A minibinder against zinc finger BED domain-containing protein 5

The binder covers a largely hydrophobic surface on zinc finger BED domain-containing protein 5 from Diatraea saccharalis, where nonpolar helical side chains surround a tryptophan and charged residues lie at the edges. Every structure and binding effect described here is computed, not measured.

Target sequence: MLAQLKTVLDDITQMVNFINARPLNSRIFGIICEEMGSIRKQLLLHAEVRWLSRGKVVTRVFELRDEIRMFFLDISVHGVSKYADNFNDFEWLIMAVYLADIFIVLNELN

Starting minibinder: PSIPERQFNAYMILASIAKETGDKDALKELKSEFKELANSDSPKKRRLGKRLKKAFKKLMAQQ

The two are predicted to dock like this:
Amino acid sequence: MLAQLKTVLDDITQMVNFINARPLNSRIFGIICEEMGSIRKQLLLHAEVRWLSRGKVVTRVFELRDEIRMFFLDISVHGVSKYADNFNDFEWLIMAVYLADIFIVLNELN
Amino acid sequence: PSIPERQFNAYMILASIAKETGDKDALKELKSEFKELANSDSPKKRRLGKRLKKAFKKLMAQQ
């Protein structure tokens, strides 16, 4: 279980990095968010790899999960189709919610 | 009132993940966070930080 939770966290980081790393990807993602009626048009950019600052990133990914899934289905690039599959994987989603809740609990301290 | 037991458990889950996966950078970050908490102006954070420092030391000693 602990290794699976780390894998889910790494998956989230890799998805965010892929979408945000290139202006074209970020622009395509923004268009998808707009077409799907989302208030949010972008994922949170994180310059640091700190665990403690990933909470908002994880929460935003879960919030925009449908838009992220659509992005990865649409671009059809080799090696990234697995990210769309994660959002249909019940166990992956449960672990993502669990991680999001852990970070919410920590934020309540402040 | 605060729920310091929930925060303690959440931090220790993150520490356990970092140890299990050998993530030395994450362990350094958590150790630094526990030290900052233990030196906080807030009595609740100080108690939490001191508990975490002790528990983290025990966790890292286990193999």

The binder's first helix runs from target Leu109 across Ile102 to Leu2. Its second helix meets target Trp51 and Leu52, and its third reaches Leu109. Each trial modifies the incumbent, the best design so far, which is initially this one.

In trial 1, A10L+E20D+D23Q is predicted to reduce affinity sharply. Binder Ala10 originally sits against target Val105 and Leu106, Glu20 meets target Leu2, and Asp23 grazes target Lys6 and Trp51. The variant cannot be placed reliably. Leucine may crowd position 10, but its effect is not isolated.

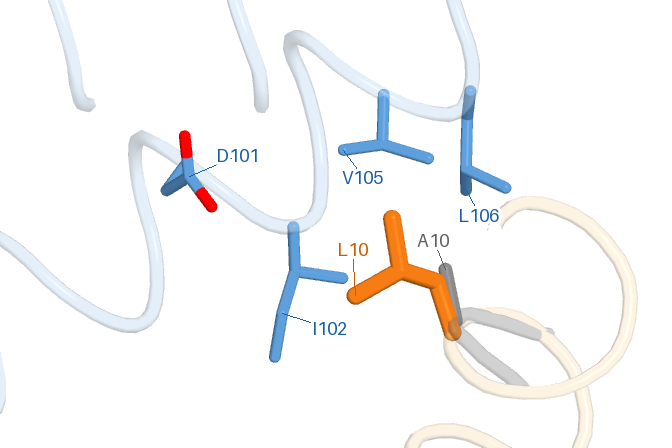
A10L laid onto the earlier pose, with the old side chain gray, the new one orange, and target Asp101, Ile102, Val105 and Leu106 blue. In every panel, a dashed line is a polar contact in that particular model; the text counts only contacts that most of the models share.

Trial 2 puts L14Q+E29K+E33R on the binder, and predicted binding falls far below the incumbent's. Binder Leu14 normally nestles among target Trp51, Ile102 and Phe103, while the glutamates contact target Arg50, Trp51 and Leu52. Burying an amide and bringing positive charge toward Arg50 could both hurt.

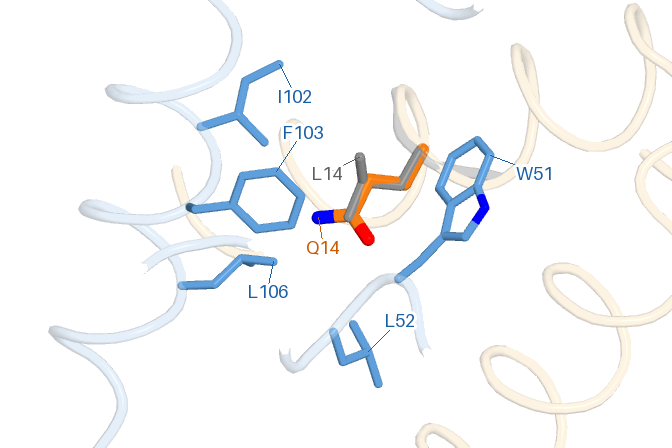
L14Q laid onto the earlier pose, among target Trp51, Ile102 and Phe103.

Upon T21A, in trial 3, the complex is expected to form less readily. Binder Thr21 rests against target Lys6. Losing a hydroxyl at this polar edge may matter, although the variant's placement is uncertain.

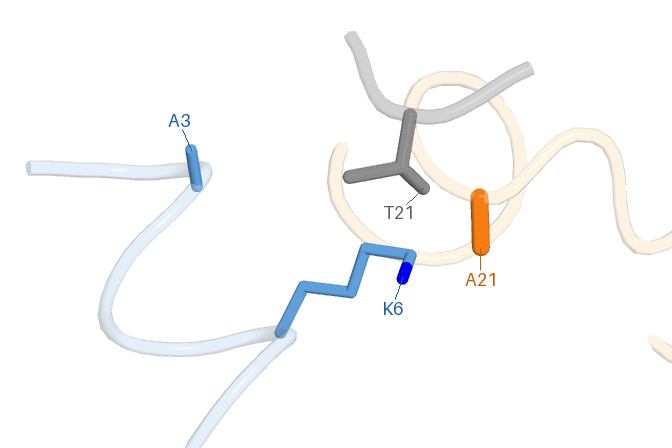
T21A beside target Ala3 and Lys6.

Trial 4, E33I, is modelled as a much worse binder. Binder Glu33 lies against target Leu52, a seemingly suitable partner for isoleucine, so the contacts do not explain the loss.

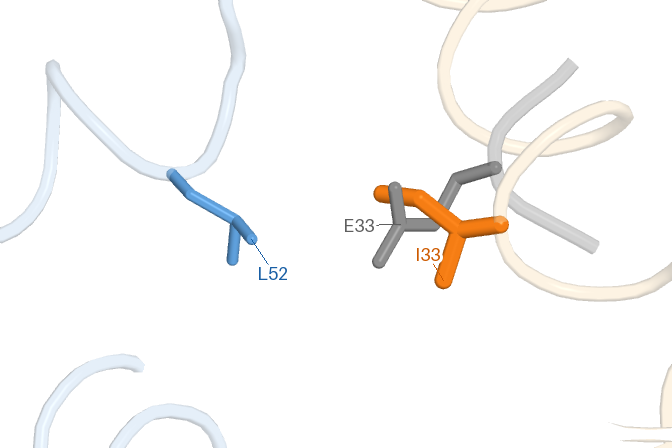
E33I beside target Leu52.

Under L14F, in trial 5, the predicted interaction is strongly disfavoured. No dependable arrangement emerges, but a rigid ring may not fit the space that binder Leu14 fills between target Trp51, Ile102 and Phe103.

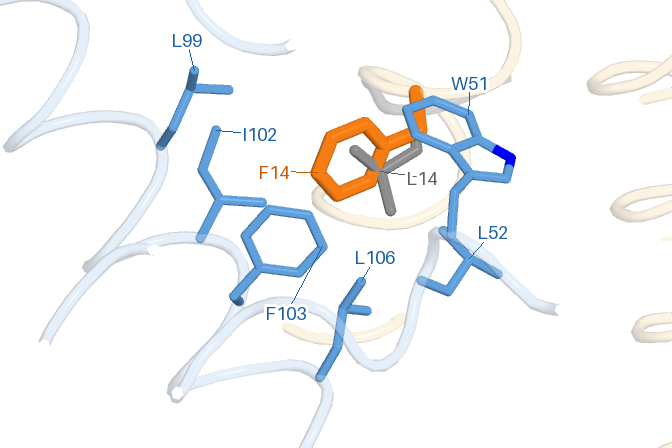
L14F among target Trp51, Leu99, Ile102 and Phe103.

In trial 6, R6Y+L14A+A18S greatly reduces computed affinity. The replacements remove the charge that pairs binder Arg6 with target Glu108, shorten the central leucine, and add polarity where binder Ala18 meets target Trp51. Any of these could contribute.

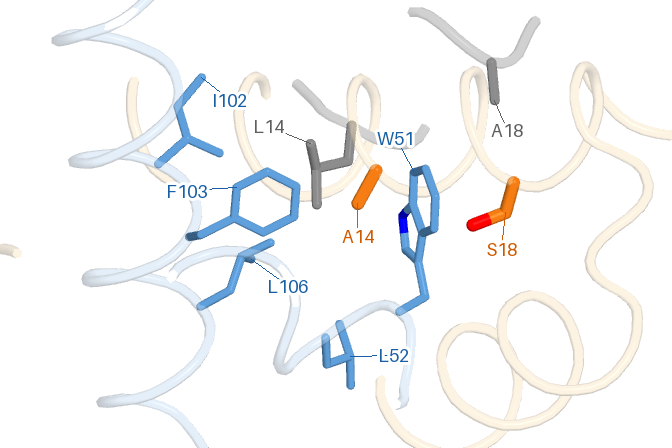
L14A and A18S with target Trp51, Ile102 and Phe103.

With L30I on the binder, trial 7 has predicted binding down against the incumbent. Binder Leu30 leans on target Leu52 from the second helix. Isoleucine is similarly hydrophobic but branches nearer the backbone, suggesting that shape matters here.

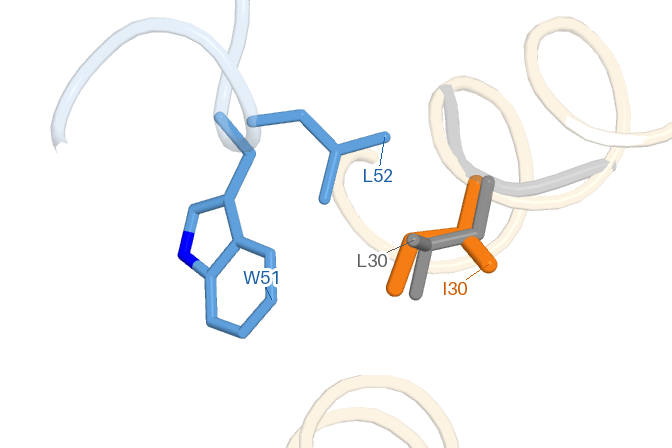
L30I beside target Trp51 and Leu52.

Upon A10E+A18Y+A26F, in trial 8, the modelled complex forms far less readily. Binder Ala10 faces target Val105 and Leu106, and the other two alanines face target Trp51. Such close approaches probably leave little room for a carboxylate or large rings.

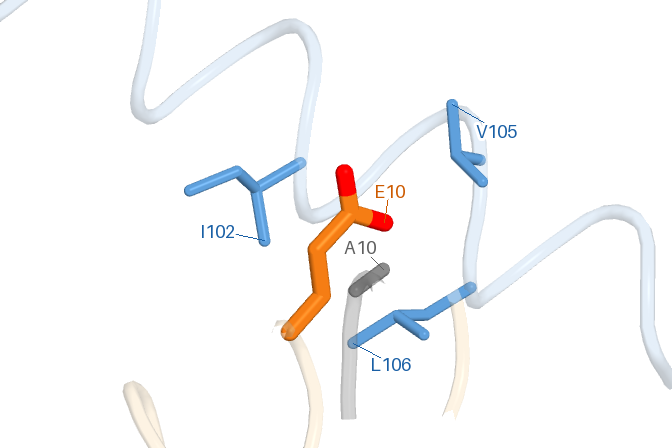
A10E against target Ile102, Val105 and Leu106.

Trial 9, R6W, gives a worse binder by prediction. Tryptophan cannot reproduce the salt bridge from binder Arg6 to target Glu108, a plausible cost, though where the ring would settle is unclear.

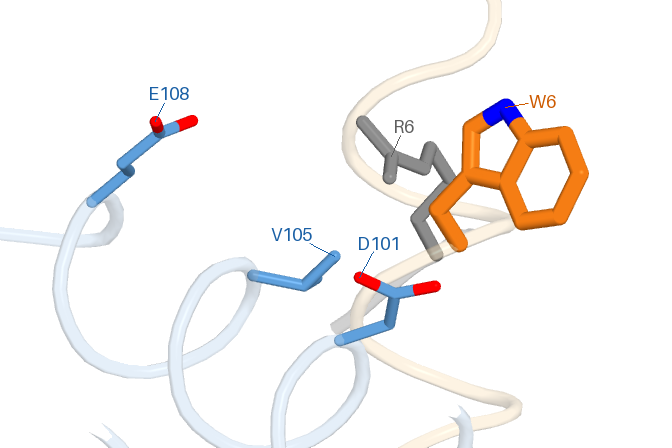
R6W near target Asp101, Val105 and Glu108.

Under R6Q+L14M+A18H, in trial 10, the computed interaction is heavily disfavoured. The charge facing target Glu108 disappears again, while two side chains touching target Trp51 change shape. Their effects cannot be separated.

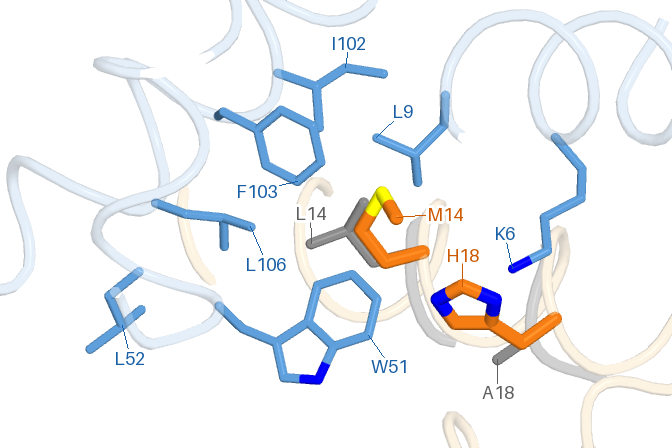
L14M and A18H with target Lys6, Trp51, Ile102 and Phe103.

In trial 11, L14I+L37M+L48D is predicted to reduce affinity severely. Binder Leu48 contacts target Leu109, which binder Leu37 only brushes. Aspartate seems a poor partner for that leucine, but altered branching at position 14 could matter as much.

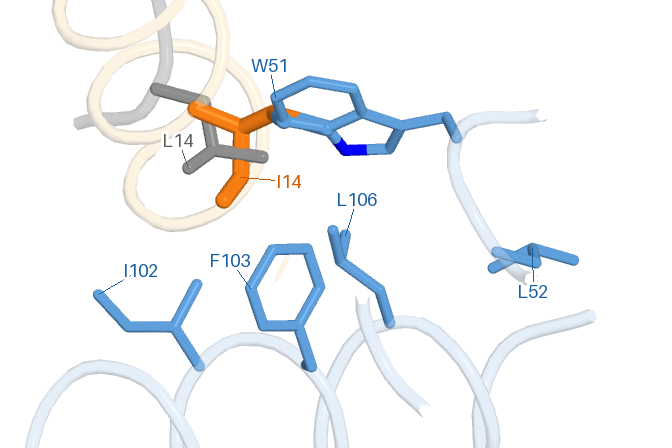
L14I among target Trp51, Ile102 and Phe103.

Trial 12 places Q7N on the binder, and predicted binding drops. Binder Gln7 hydrogen-bonds to the backbone of target Val105 and lies along Val105 and Leu109. The shorter asparagine may struggle to span that distance.

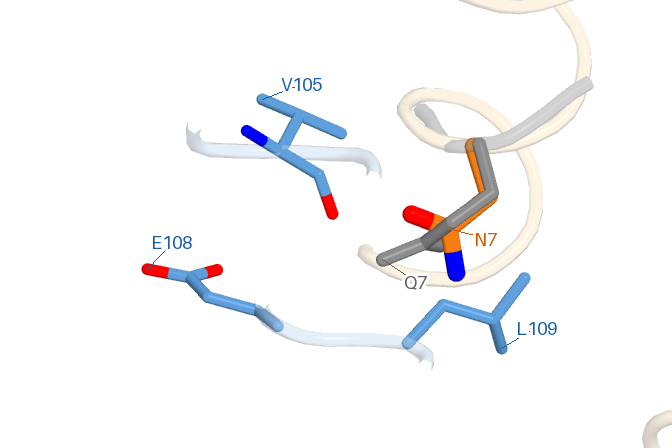
Q7N near target Val105, Glu108 and Leu109.

Upon L48K, in trial 13, the complex is expected to form less readily. A charged side chain probably covers target Leu109 less well than binder Leu48 does, consistent with the aspartate-containing variant. The starting design remains the incumbent.

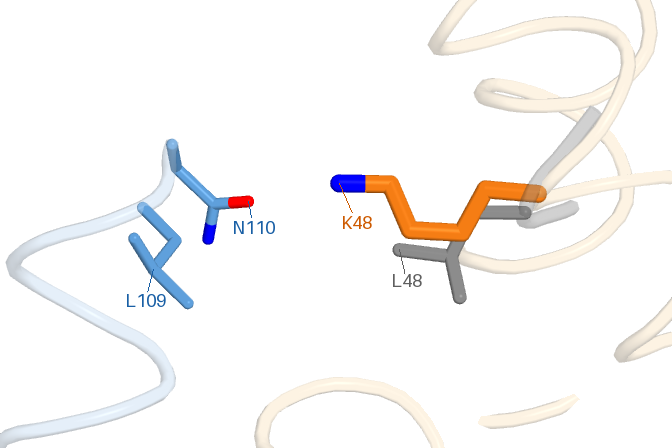
L48K beside target Leu109 and Asn110.

Trial 14, A26G+L30F+E33I, is predicted to be a better binder and becomes the incumbent. Binder Phe30 rests on target Trp51, whereas the leucine met Leu52. Binder Gly26 only skims Trp51, and Ile33 covers target Leu52. On the first helix, Ala10 gains target Ile102, Tyr11 gains target Leu109, and Gln7 loses its hydrogen bond to the target backbone. Glycine may make room for the aromatic pairing, but no replacement can take sole credit. E33I fared badly alone, so its effect appears to depend on its neighbours, or to be outweighed by them.

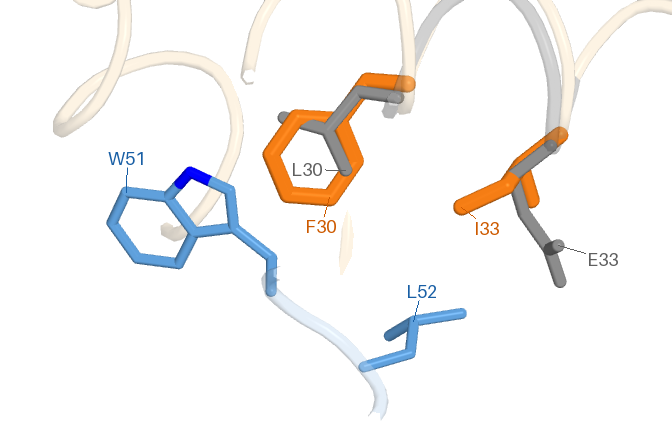
L30F and E33I against target Trp51 and Leu52.

Under R6N+A10I+I17L, in trial 15, the modelled interaction is strongly disfavoured. In the incumbent, Arg6 meets target Val105, Ala10 meets target Ile102 and Leu106, and Ile17 fits among target Leu2, Leu5, Lys6 and Trp51. The variant finds no convincing placement. Crowding at position 10 is again possible, as is a poorer fit at 17.

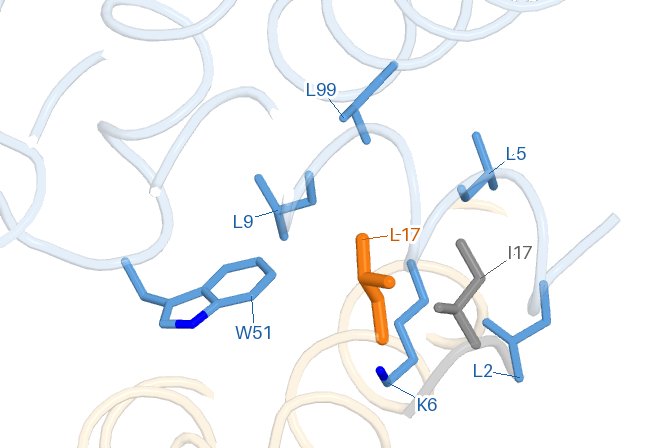
I17L among target Leu2, Leu5, Lys6 and Trp51.

In trial 16, F30M greatly reduces predicted affinity. Methionine still touches target Trp51, but binder Asp23 loses its hydrogen bond to that residue, and binder Leu37 loses target Leu109. The phenyl ring may hold the interface in register better than a flexible chain can.

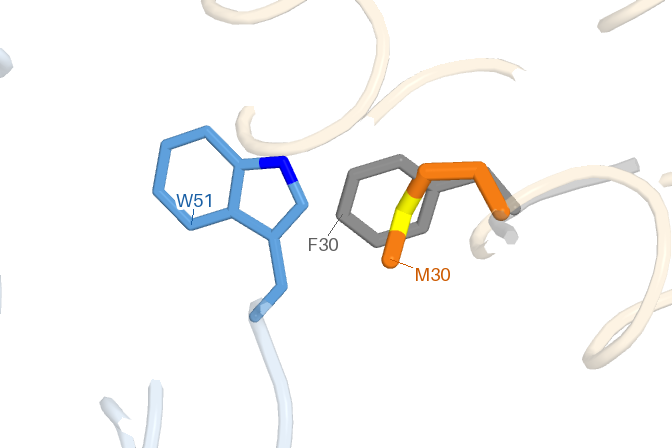
F30M beside target Trp51.

With Y11M on the binder, trial 17 has predicted binding up, and the replacement is kept. Binder Tyr11 touched target Leu52, Leu106 and Leu109. Methionine retains Leu52 and Leu106, while binder Leu37 also lets go of Leu109. Lost contacts hardly explain a gain, but a flexible nonpolar chain may fit between these leucines better than a phenol.

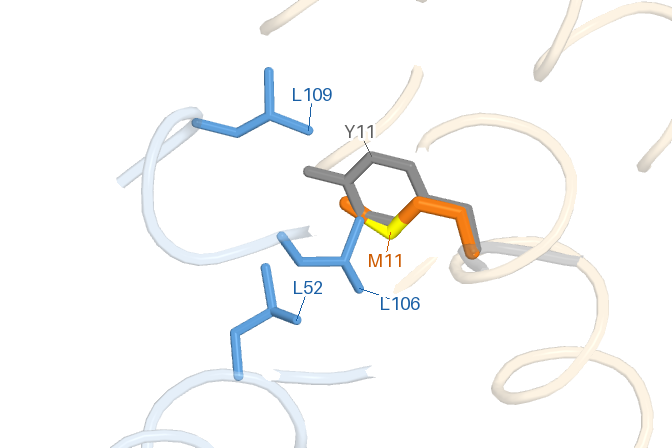
Y11M with target Leu52, Leu106 and Leu109.

Upon T21S, in trial 18, the complex is predicted to form more readily, giving a new incumbent. Serine only grazes target Lys6, where threonine rested against it. Binder Glu20 moves from target Leu2 to Lys6, and binder Ile13 leaves target Tyr98. A smaller side chain that keeps its hydroxyl may let glutamate approach the lysine. That would fit alanine's poorer showing, although alanine was tried in a different background.

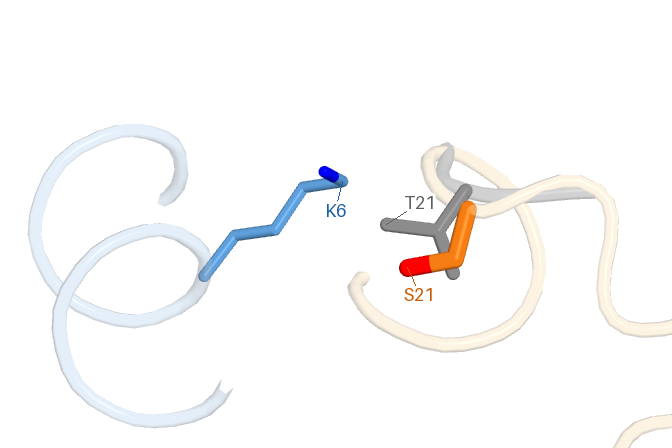
T21S beside target Lys6, with the old binder laid onto the new pose.

The best design carries Y11M+T21S+A26G+L30F+E33I. It is predicted to bind far better than the start, with a confidently modelled interface.

Final sequence: PSIPERQFNAMMILASIAKESGDKDGLKEFKSIFKELANSDSPKKRRLGKRLKKAFKKLMAQQ

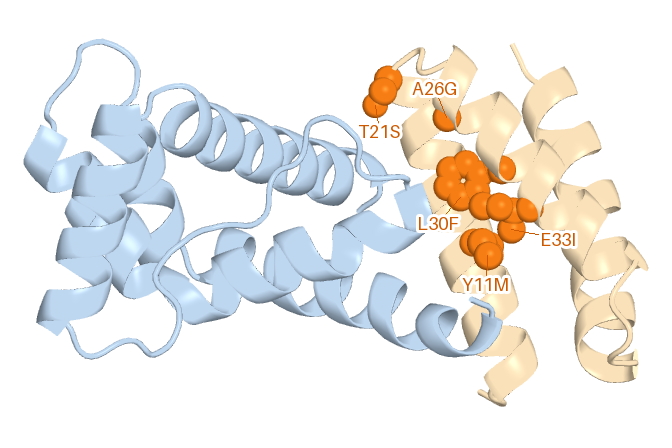
The final complex, with the target pale blue, the binder pale orange, and side chains that differ from the start as orange spheres.

The predictions favour a closely fitted hydrophobic face around target Trp51, Leu52, Ile102, Phe103 and Leu106. On the binder, that means leucine at 14, methionine at 11 and phenylalanine at 30, accompanied by Gly26 and Ile33. Small alanines at 10 and 18 and isoleucine at 17 also seem preferred, though they were changed only in combinations. Binder Asp23 and Glu29 supply hydrogen bonds to target Trp51.

At the edges, the predictions favour binder Arg6 and Gln7 along target Val105, binder Leu48 against target Leu109, and binder Glu20 and Ser21 near target Lys6. They discourage bulk at the close alanine contacts, charge facing target Leu109, and casual exchanges between hydrophobic residues at 14 and 30, where shape appears to matter as much as chemistry.